Q: The target is a bacterial DUF4258 domain-containing protein: MRIIYTRHFCEQLEERKRNSPVPLTIELIEDTIKNPDLVMQDPKYSKREWRIKKVAGRCFKVIVEDMGKEIVAITLMFDRTLRRKGLCR

The starting nanobody, numbered sequentially like the target, is: QVQLAESGGGLVQPGGSLRLSCSASGGDFKAMIMGWYRQAPGKQRELVASIFVSSDRITNYADSVKGRFTISRDNVEKRVYLEMNNLKPEDTAVYYCNAEEDYREYWGQGTQVTVSS

Predicted complex (target, then binder):
């Protein structure tokens, strides 16, 4: 499985690193994409999914487009709505 | 822009059942994370149940209602439901429908549920 990182993803990664509750390493990102705790359909974009891993009591989310042999990583965040509504597990 | 309206509240005896309904207008209902909250007199509002998009069936329940309450949604009719079974006096509260779309939160005006002999 090949992972392609967009410019937007890289910009968001640098922004999120400043205040992240855990180190945002490539290992964590790739583990989340390859071995998520949850996969959810993006509510607005049918070609996108949310790959979610529970990390330090938070919902780490990577938004991807799964193209089969390739996965395009679009953006990442700690999703506060999913945590607040208990939907991370 | 989003408007939520609850219905189905009322007075019921302990052990009874009620079905709450919430209709949504405006916004994109299929993209909304829906929930039910409740507030009893003198208490803080608390999350009762939440539901993601219907195709994933991802739900959450407060421990106090787990096994007795069921949240569901109908994306065609733009409604969310709360089936409440085996009701107890401690379930007495105003129940609020809640929606979140694009990090904006919307609330209904609430419907009273009273569980009393």
């Amino acid at each position: 499985m090949r992972i392609i990182y967009t410019r937007h993803f890289c910009e968001q990664l640098e922004e999120r690193k400043r205040n992240s509750p855990v180190p945002l390493t490539i290992e964590l990102i790739e583990d989340t994409i390859k071995n998520p705790d949850l996969v959810m359909q993006d509510p607005k974009y049918s070609k996108r999914e949310w790959r979610i891993k529970k990390v330090a009591g938070r919902c780490f989310k990577v938004i991807v487009e799964d193209m089969g042999k390739e996965i395009v990583a679009i953006t990442l965040m700690f999703d506060r709505t999913l945590r607040r509504k208990g939907l991370c597990r | 822009q989003v408007q939520l309206a609850e219905s189905g509240g009322g007075l019921v005896q302990p052990g009874g059942s009620l079905r709450l309904s919430c209709s949504a207008s405006g916004g994109d209902f299929k993209a909304m994370i829906m929930g039910w909250y409740r507030q009893a007199p003198g208490k803080q509002r608390e999350l009762v149940a939440s539901i993601f998009v219907s195709s994933d069936r991802i739900t959450n329940y407060a421990d106090s209602v787990k096994g007795r309450f069921t949240i569901s949604r109908d994306n065609v009719e733009k409604r969310v439901y709360l089936e409440m079974n085996n009701l107890k006096p401690e379930d007495t509260a105003v129940y609020y429908c809640n929606a979140e779309e694009d990090y904006r939160e919307y609330w209904g005006q609430g419907t009273q549920v009273t569980v009393s002999s």

A: All structures here are models, so every effect on binding is a prediction, not a measurement.

Q: What do R57S in CDR2 and E100D in CDR3 do?

A: The variant ranks higher and becomes the template. Position 57 has no stable contact either way. The shorter D100 gives up a hydrogen bond to target T81 but forms salt bridges with both R84 and K85, where glutamate bridges only R84. Binder Y37 and E105 lose their bonds to K85. The paired charges may help, though neither replacement is tested alone.

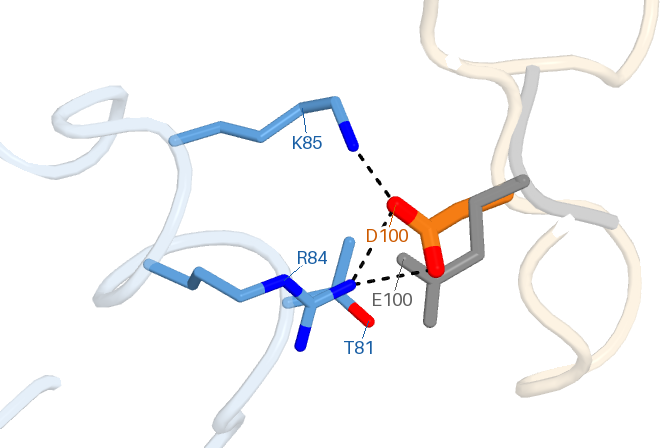
E100D beside target T81, R84 and K85, with the old side chain gray, the new one orange and target residues blue. In every panel, a dashed line is a polar contact in that particular model; the text counts only contacts that most of the models share.

Q: And F52W in CDR2?

A: It ranks about level, so the template stays. Both rings lie against target M40, P43 and W50, suggesting that this hydrophobic patch accepts either aromatic.

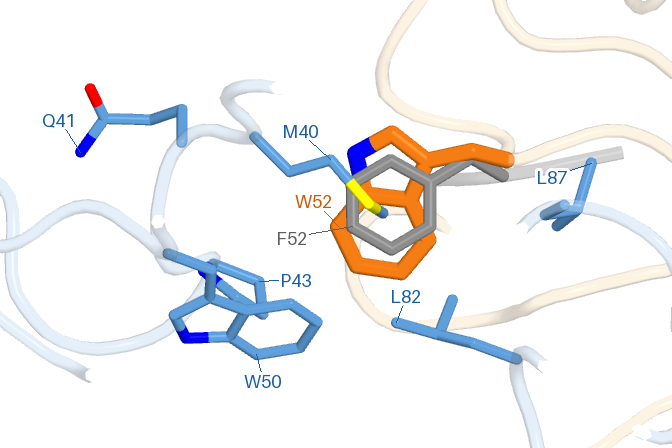
F52W with target M40, P43 and W50.

Q: What about N98W in CDR3?

A: A large predicted loss follows, with no reliable pose. Asparagine hydrogen-bonds to target K85; tryptophan probably cannot replace that bond and may crowd the lysine.

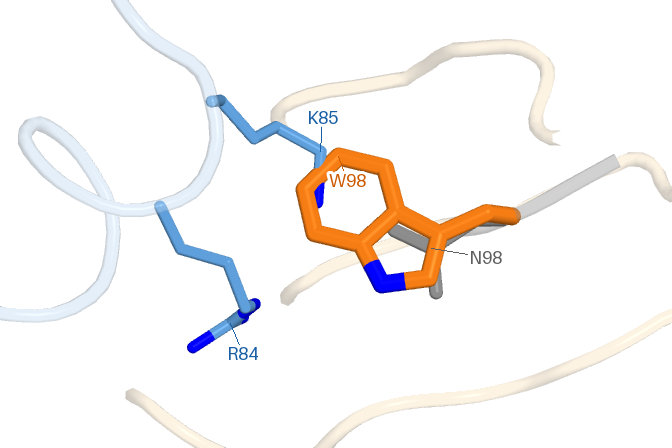
N98W with target R84 and K85.

Q: How do F52L, V53T and E105G fare together?

A: They score far below the template, and no convincing complex forms. They alter the ring on the target's hydrophobic patch, a valine against target P43 and a salt bridge to target R84. Any of these could matter.

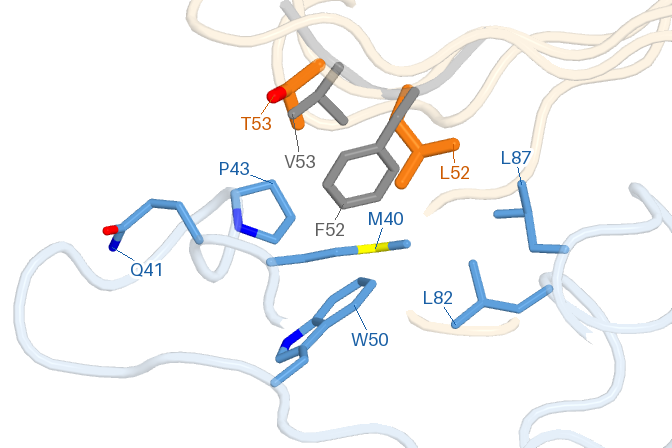
F52L and V53T with target M40, P43 and W50.

Q: What happens with N98P, D100P and D102S?

A: The modelled interaction gets much weaker, leaving the pose uncertain. CDR3 gives up its polar partners for target K44, R84 and K85 at once, and two prolines may also distort the loop.

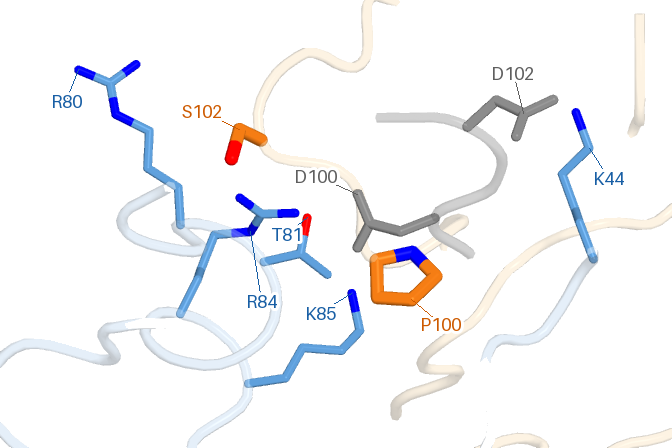
D100P and D102S with target K44, R84 and K85.

Q: And F52E?

A: This replacement is predicted to weaken binding greatly, and no dependable pose emerges. A charged carboxylate is presumably a poor substitute for a ring against the target's nonpolar M40, P43 and W50.

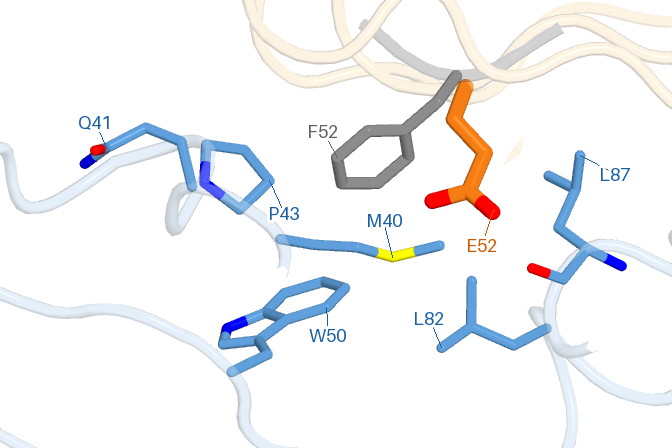
F52E with target M40, P43 and W50.

Q: What does S55Q do in CDR2?

A: It brings a predicted gain and joins the template. Serine has no lasting contact, whereas glutamine rests against target M40 and Q41 and hydrogen-bonds to the Q41 backbone. Its extra length probably brings that strand within reach.

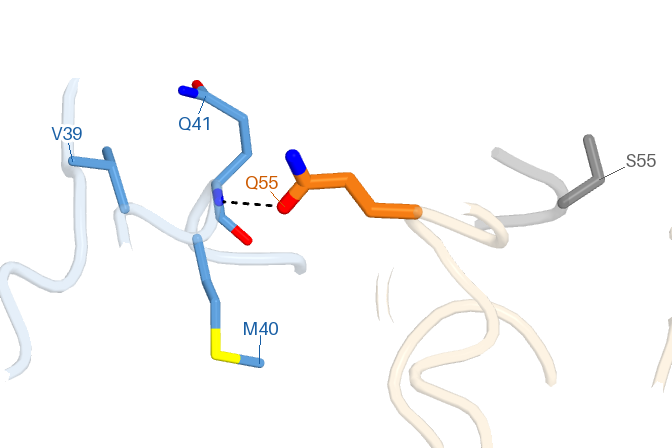
S55Q with target V39, M40 and Q41.

Q: How about S50L, I58L and D100Y?

A: The variant ranks far lower, with no trustworthy pose. It removes the serine that bonds to the target's K85 backbone and the aspartate bridging R84 and K85, while reshaping a contact with target L38 and M40. The polar losses are plausible causes, but are not isolated.

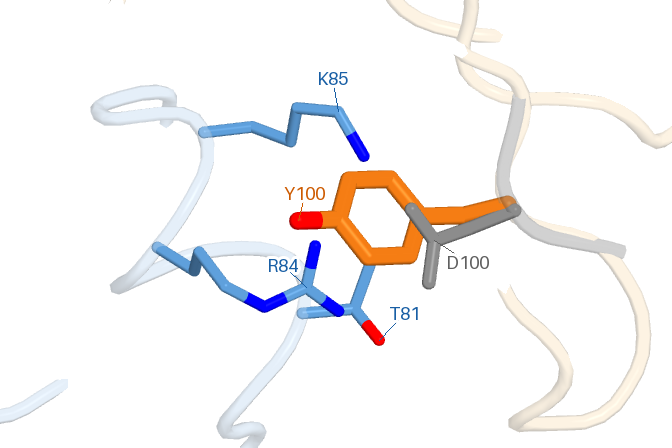
D100Y with target T81, R84 and K85.

Q: What if D100Y comes with G35W in CDR1?

A: The predicted loss is large, and the binder finds no settled position. Tyrosine lacks the charge for the salt bridges, and tryptophan adds bulk where glycine just grazes target K85. Either could be responsible.

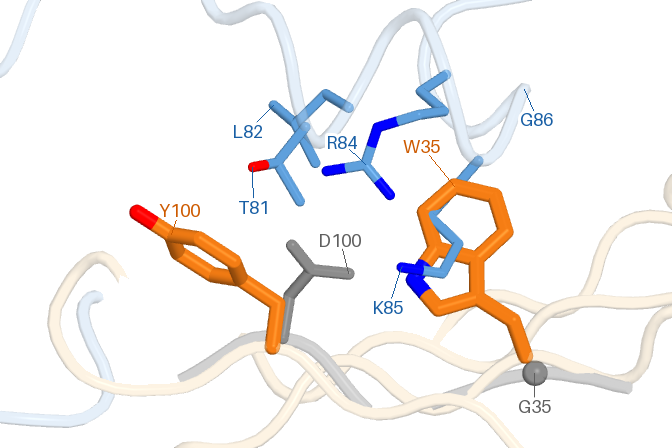
D100Y and G35W with target T81, R84 and K85.

Q: And K30Y, S54A and E101L, one in each CDR?

A: The modelled interaction gets stronger, and all three enter the template. A54 settles against target P43, which serine only brushes, and binder T59 gains a backbone hydrogen bond to target R89. Y30 stays marginal and L101 makes no steady contact. A methyl group suits proline's nonpolar ring, but the credit cannot be divided.

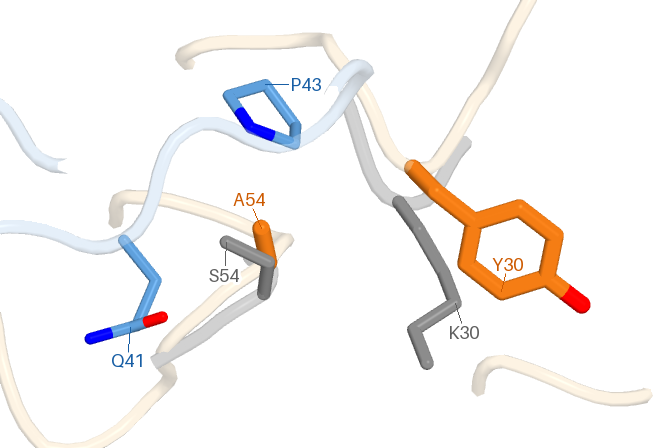
S54A and K30Y with target Q41 and P43.

Q: What comes of S50E with A54W?

A: The pair scores far below the template. E50 forms a salt bridge with target K85 but loses serine's bond to its backbone, while W54 contacts target Q41, P43 and W50. The pose shifts, pulling binder I33, L47 and F52 off target T81, K85 and P43, respectively. The larger side chains seem to make their contacts at the expense of the existing fit.

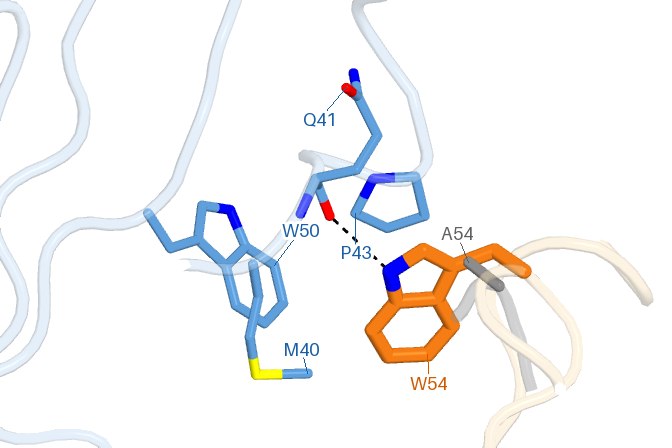
A54W with target Q41, P43 and W50.

Q: What about E105W in CDR3?

A: It ranks lower. Tryptophan leans on target R84, where glutamate only skirts R84 and K85, and binder A31 loses contact with target K44. Removing a negative charge near basic residues may cost more than the packing returns.

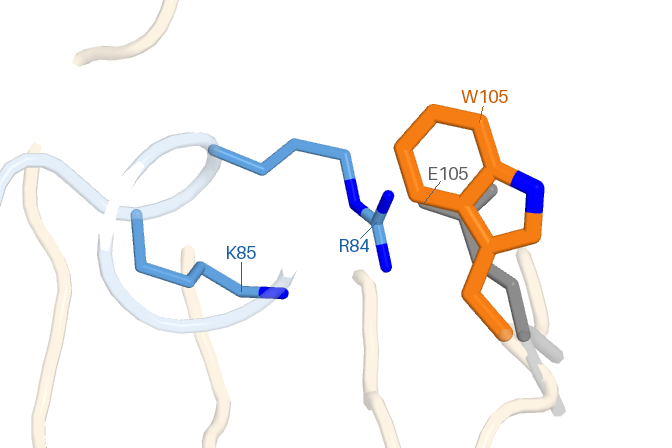
E105W with target R84 and K85.

Q: And I58V with T59W in CDR2?

A: Predicted binding is essentially unchanged, so neither is kept. Valine touches target L38 and L87 as well as M40, without evident benefit. Position 59 still bonds to target R89 through its backbone, which may explain why it tolerates a different side chain.

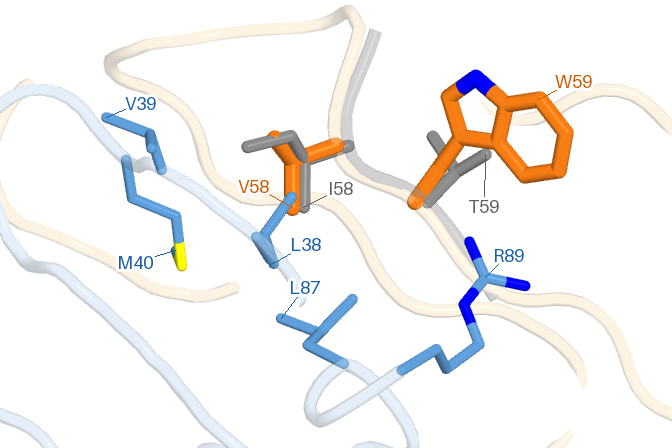
I58V and T59W with target L38, M40, L87 and R89.

Q: How do D102P and Y103R fare in CDR3?

A: They are predicted to weaken binding. The salt bridge to target K44 disappears, as does a faint contact with target M77, and neither new residue engages steadily. Other contacts rearrange, but the lost bridge is a plausible contributor.

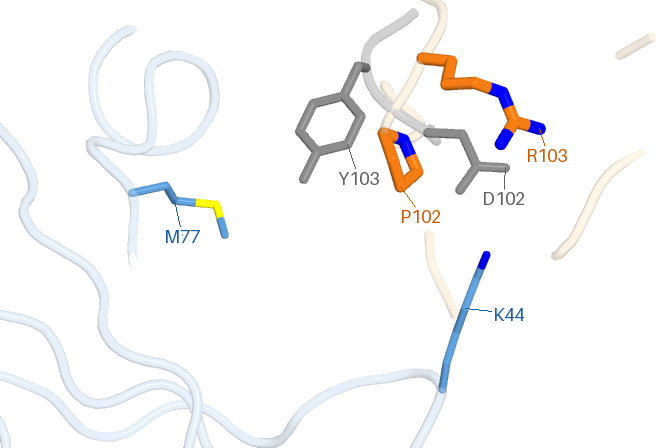
D102P and Y103R with target K44 and M77.

Q: What does Y103F do?

A: It scores about the same and is not adopted. Tyrosine scarcely reaches target M77 and phenylalanine has no stable contact, so the hydroxyl appears dispensable.

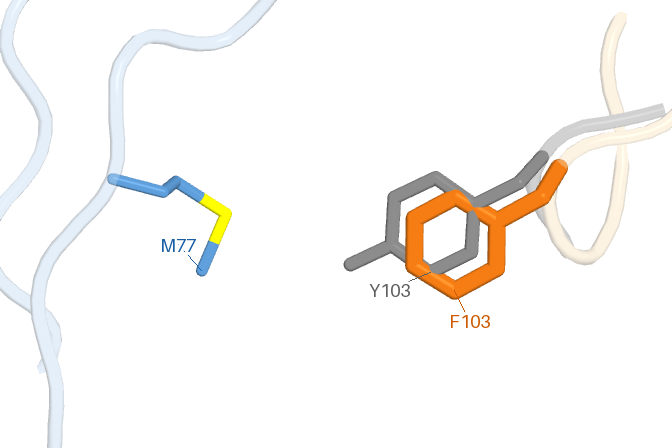
Y103F with target M77.

Q: What about I33S, S50L and F52H?

A: The modelled interaction gets far weaker, with no credible pose. The variant strips isoleucine's packing from target T81 and K85, removes serine's bond to the K85 backbone and offers the hydrophobic patch a more polar ring. Their separate effects are unknown.

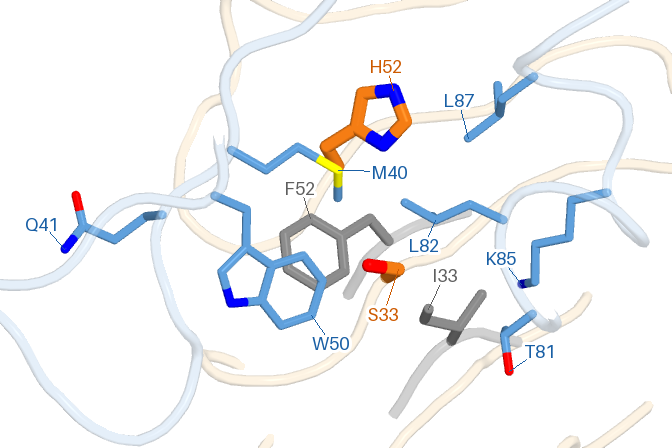
F52H and I33S with target M40, W50, T81 and K85.

Q: And D28S in CDR1 with D100W?

A: This ranks far lower, and its placement is unreliable. D28 only grazes target K44, so losing D100's salt bridges to target R84 and K85 is the likelier cause, though unproven.

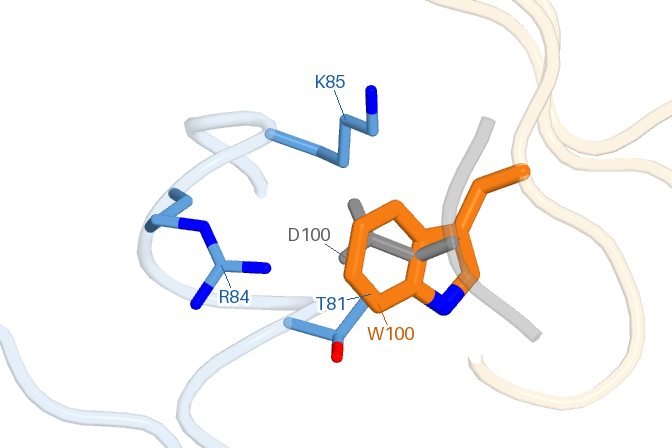
D100W with target T81, R84 and K85.

Q: What happens with I51F and N98Y?

A: The result is a large predicted loss. The binder sits differently: Y98 lies against target P21, without asparagine's bond to K85, and position 51 moves from the fringe of target L87 to that of P23. As with N98W, a bulky ring may not fit the original site, although I51F could contribute.

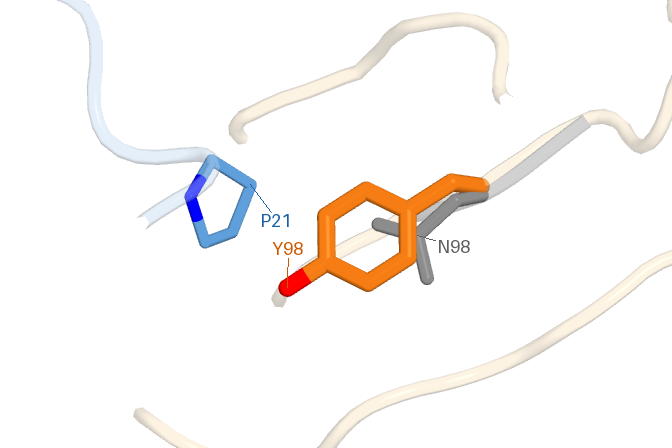
N98Y with target P21.

Q: Which design is best overall?

A: The template carrying K30Y, S54A, S55Q, R57S, E100D and E101L ranks far above the start, with moderate confidence in its predicted interface. Its sequence is: QVQLAESGGGLVQPGGSLRLSCSASGGDFYAMIMGWYRQAPGKQRELVASIFVAQDSITNYADSVKGRFTISRDNVEKRVYLEMNNLKPEDTAVYYCNADLDYREYWGQGTQVTVSS

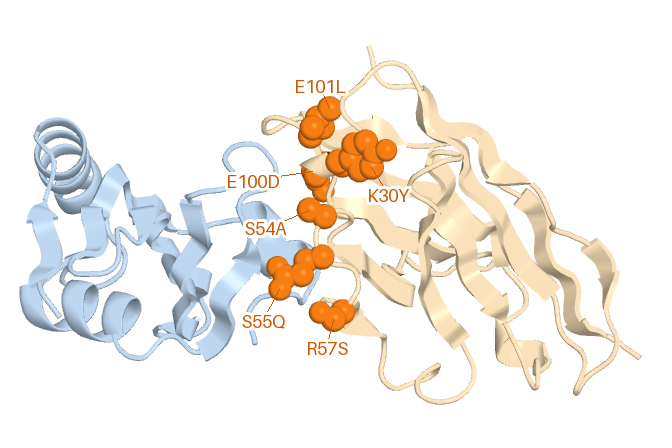
The final complex, with the target pale blue, the binder pale orange and side chains that differ from the start as orange spheres.

Q: What does this target want from a binder?

A: The predictions favor polar and acidic partners for its basic residues. Target K85 is central: binder N98 hydrogen-bonds to it, S50 and N60 hold its backbone, and I33 and L47 pack against it. Aspartate at binder position 100 pairs with target R84 and K85, and another at 102 pairs with target K44.

For the target's M40, P43 and W50 patch, the models prefer phenylalanine or tryptophan at binder position 52. Around it, the best design has a small alanine at 54, a branched hydrophobic residue at 58 and a glutamine at 55 that reaches the target's Q41 backbone.

The predictions argue against glutamate at 52, bulky rings at 98 and tryptophan at 105. Variants that enlarge S50 or give up the acid at 100 or 102 also rank lower, though always with other replacements present. Added contacts seem worthwhile only when the existing fit survives.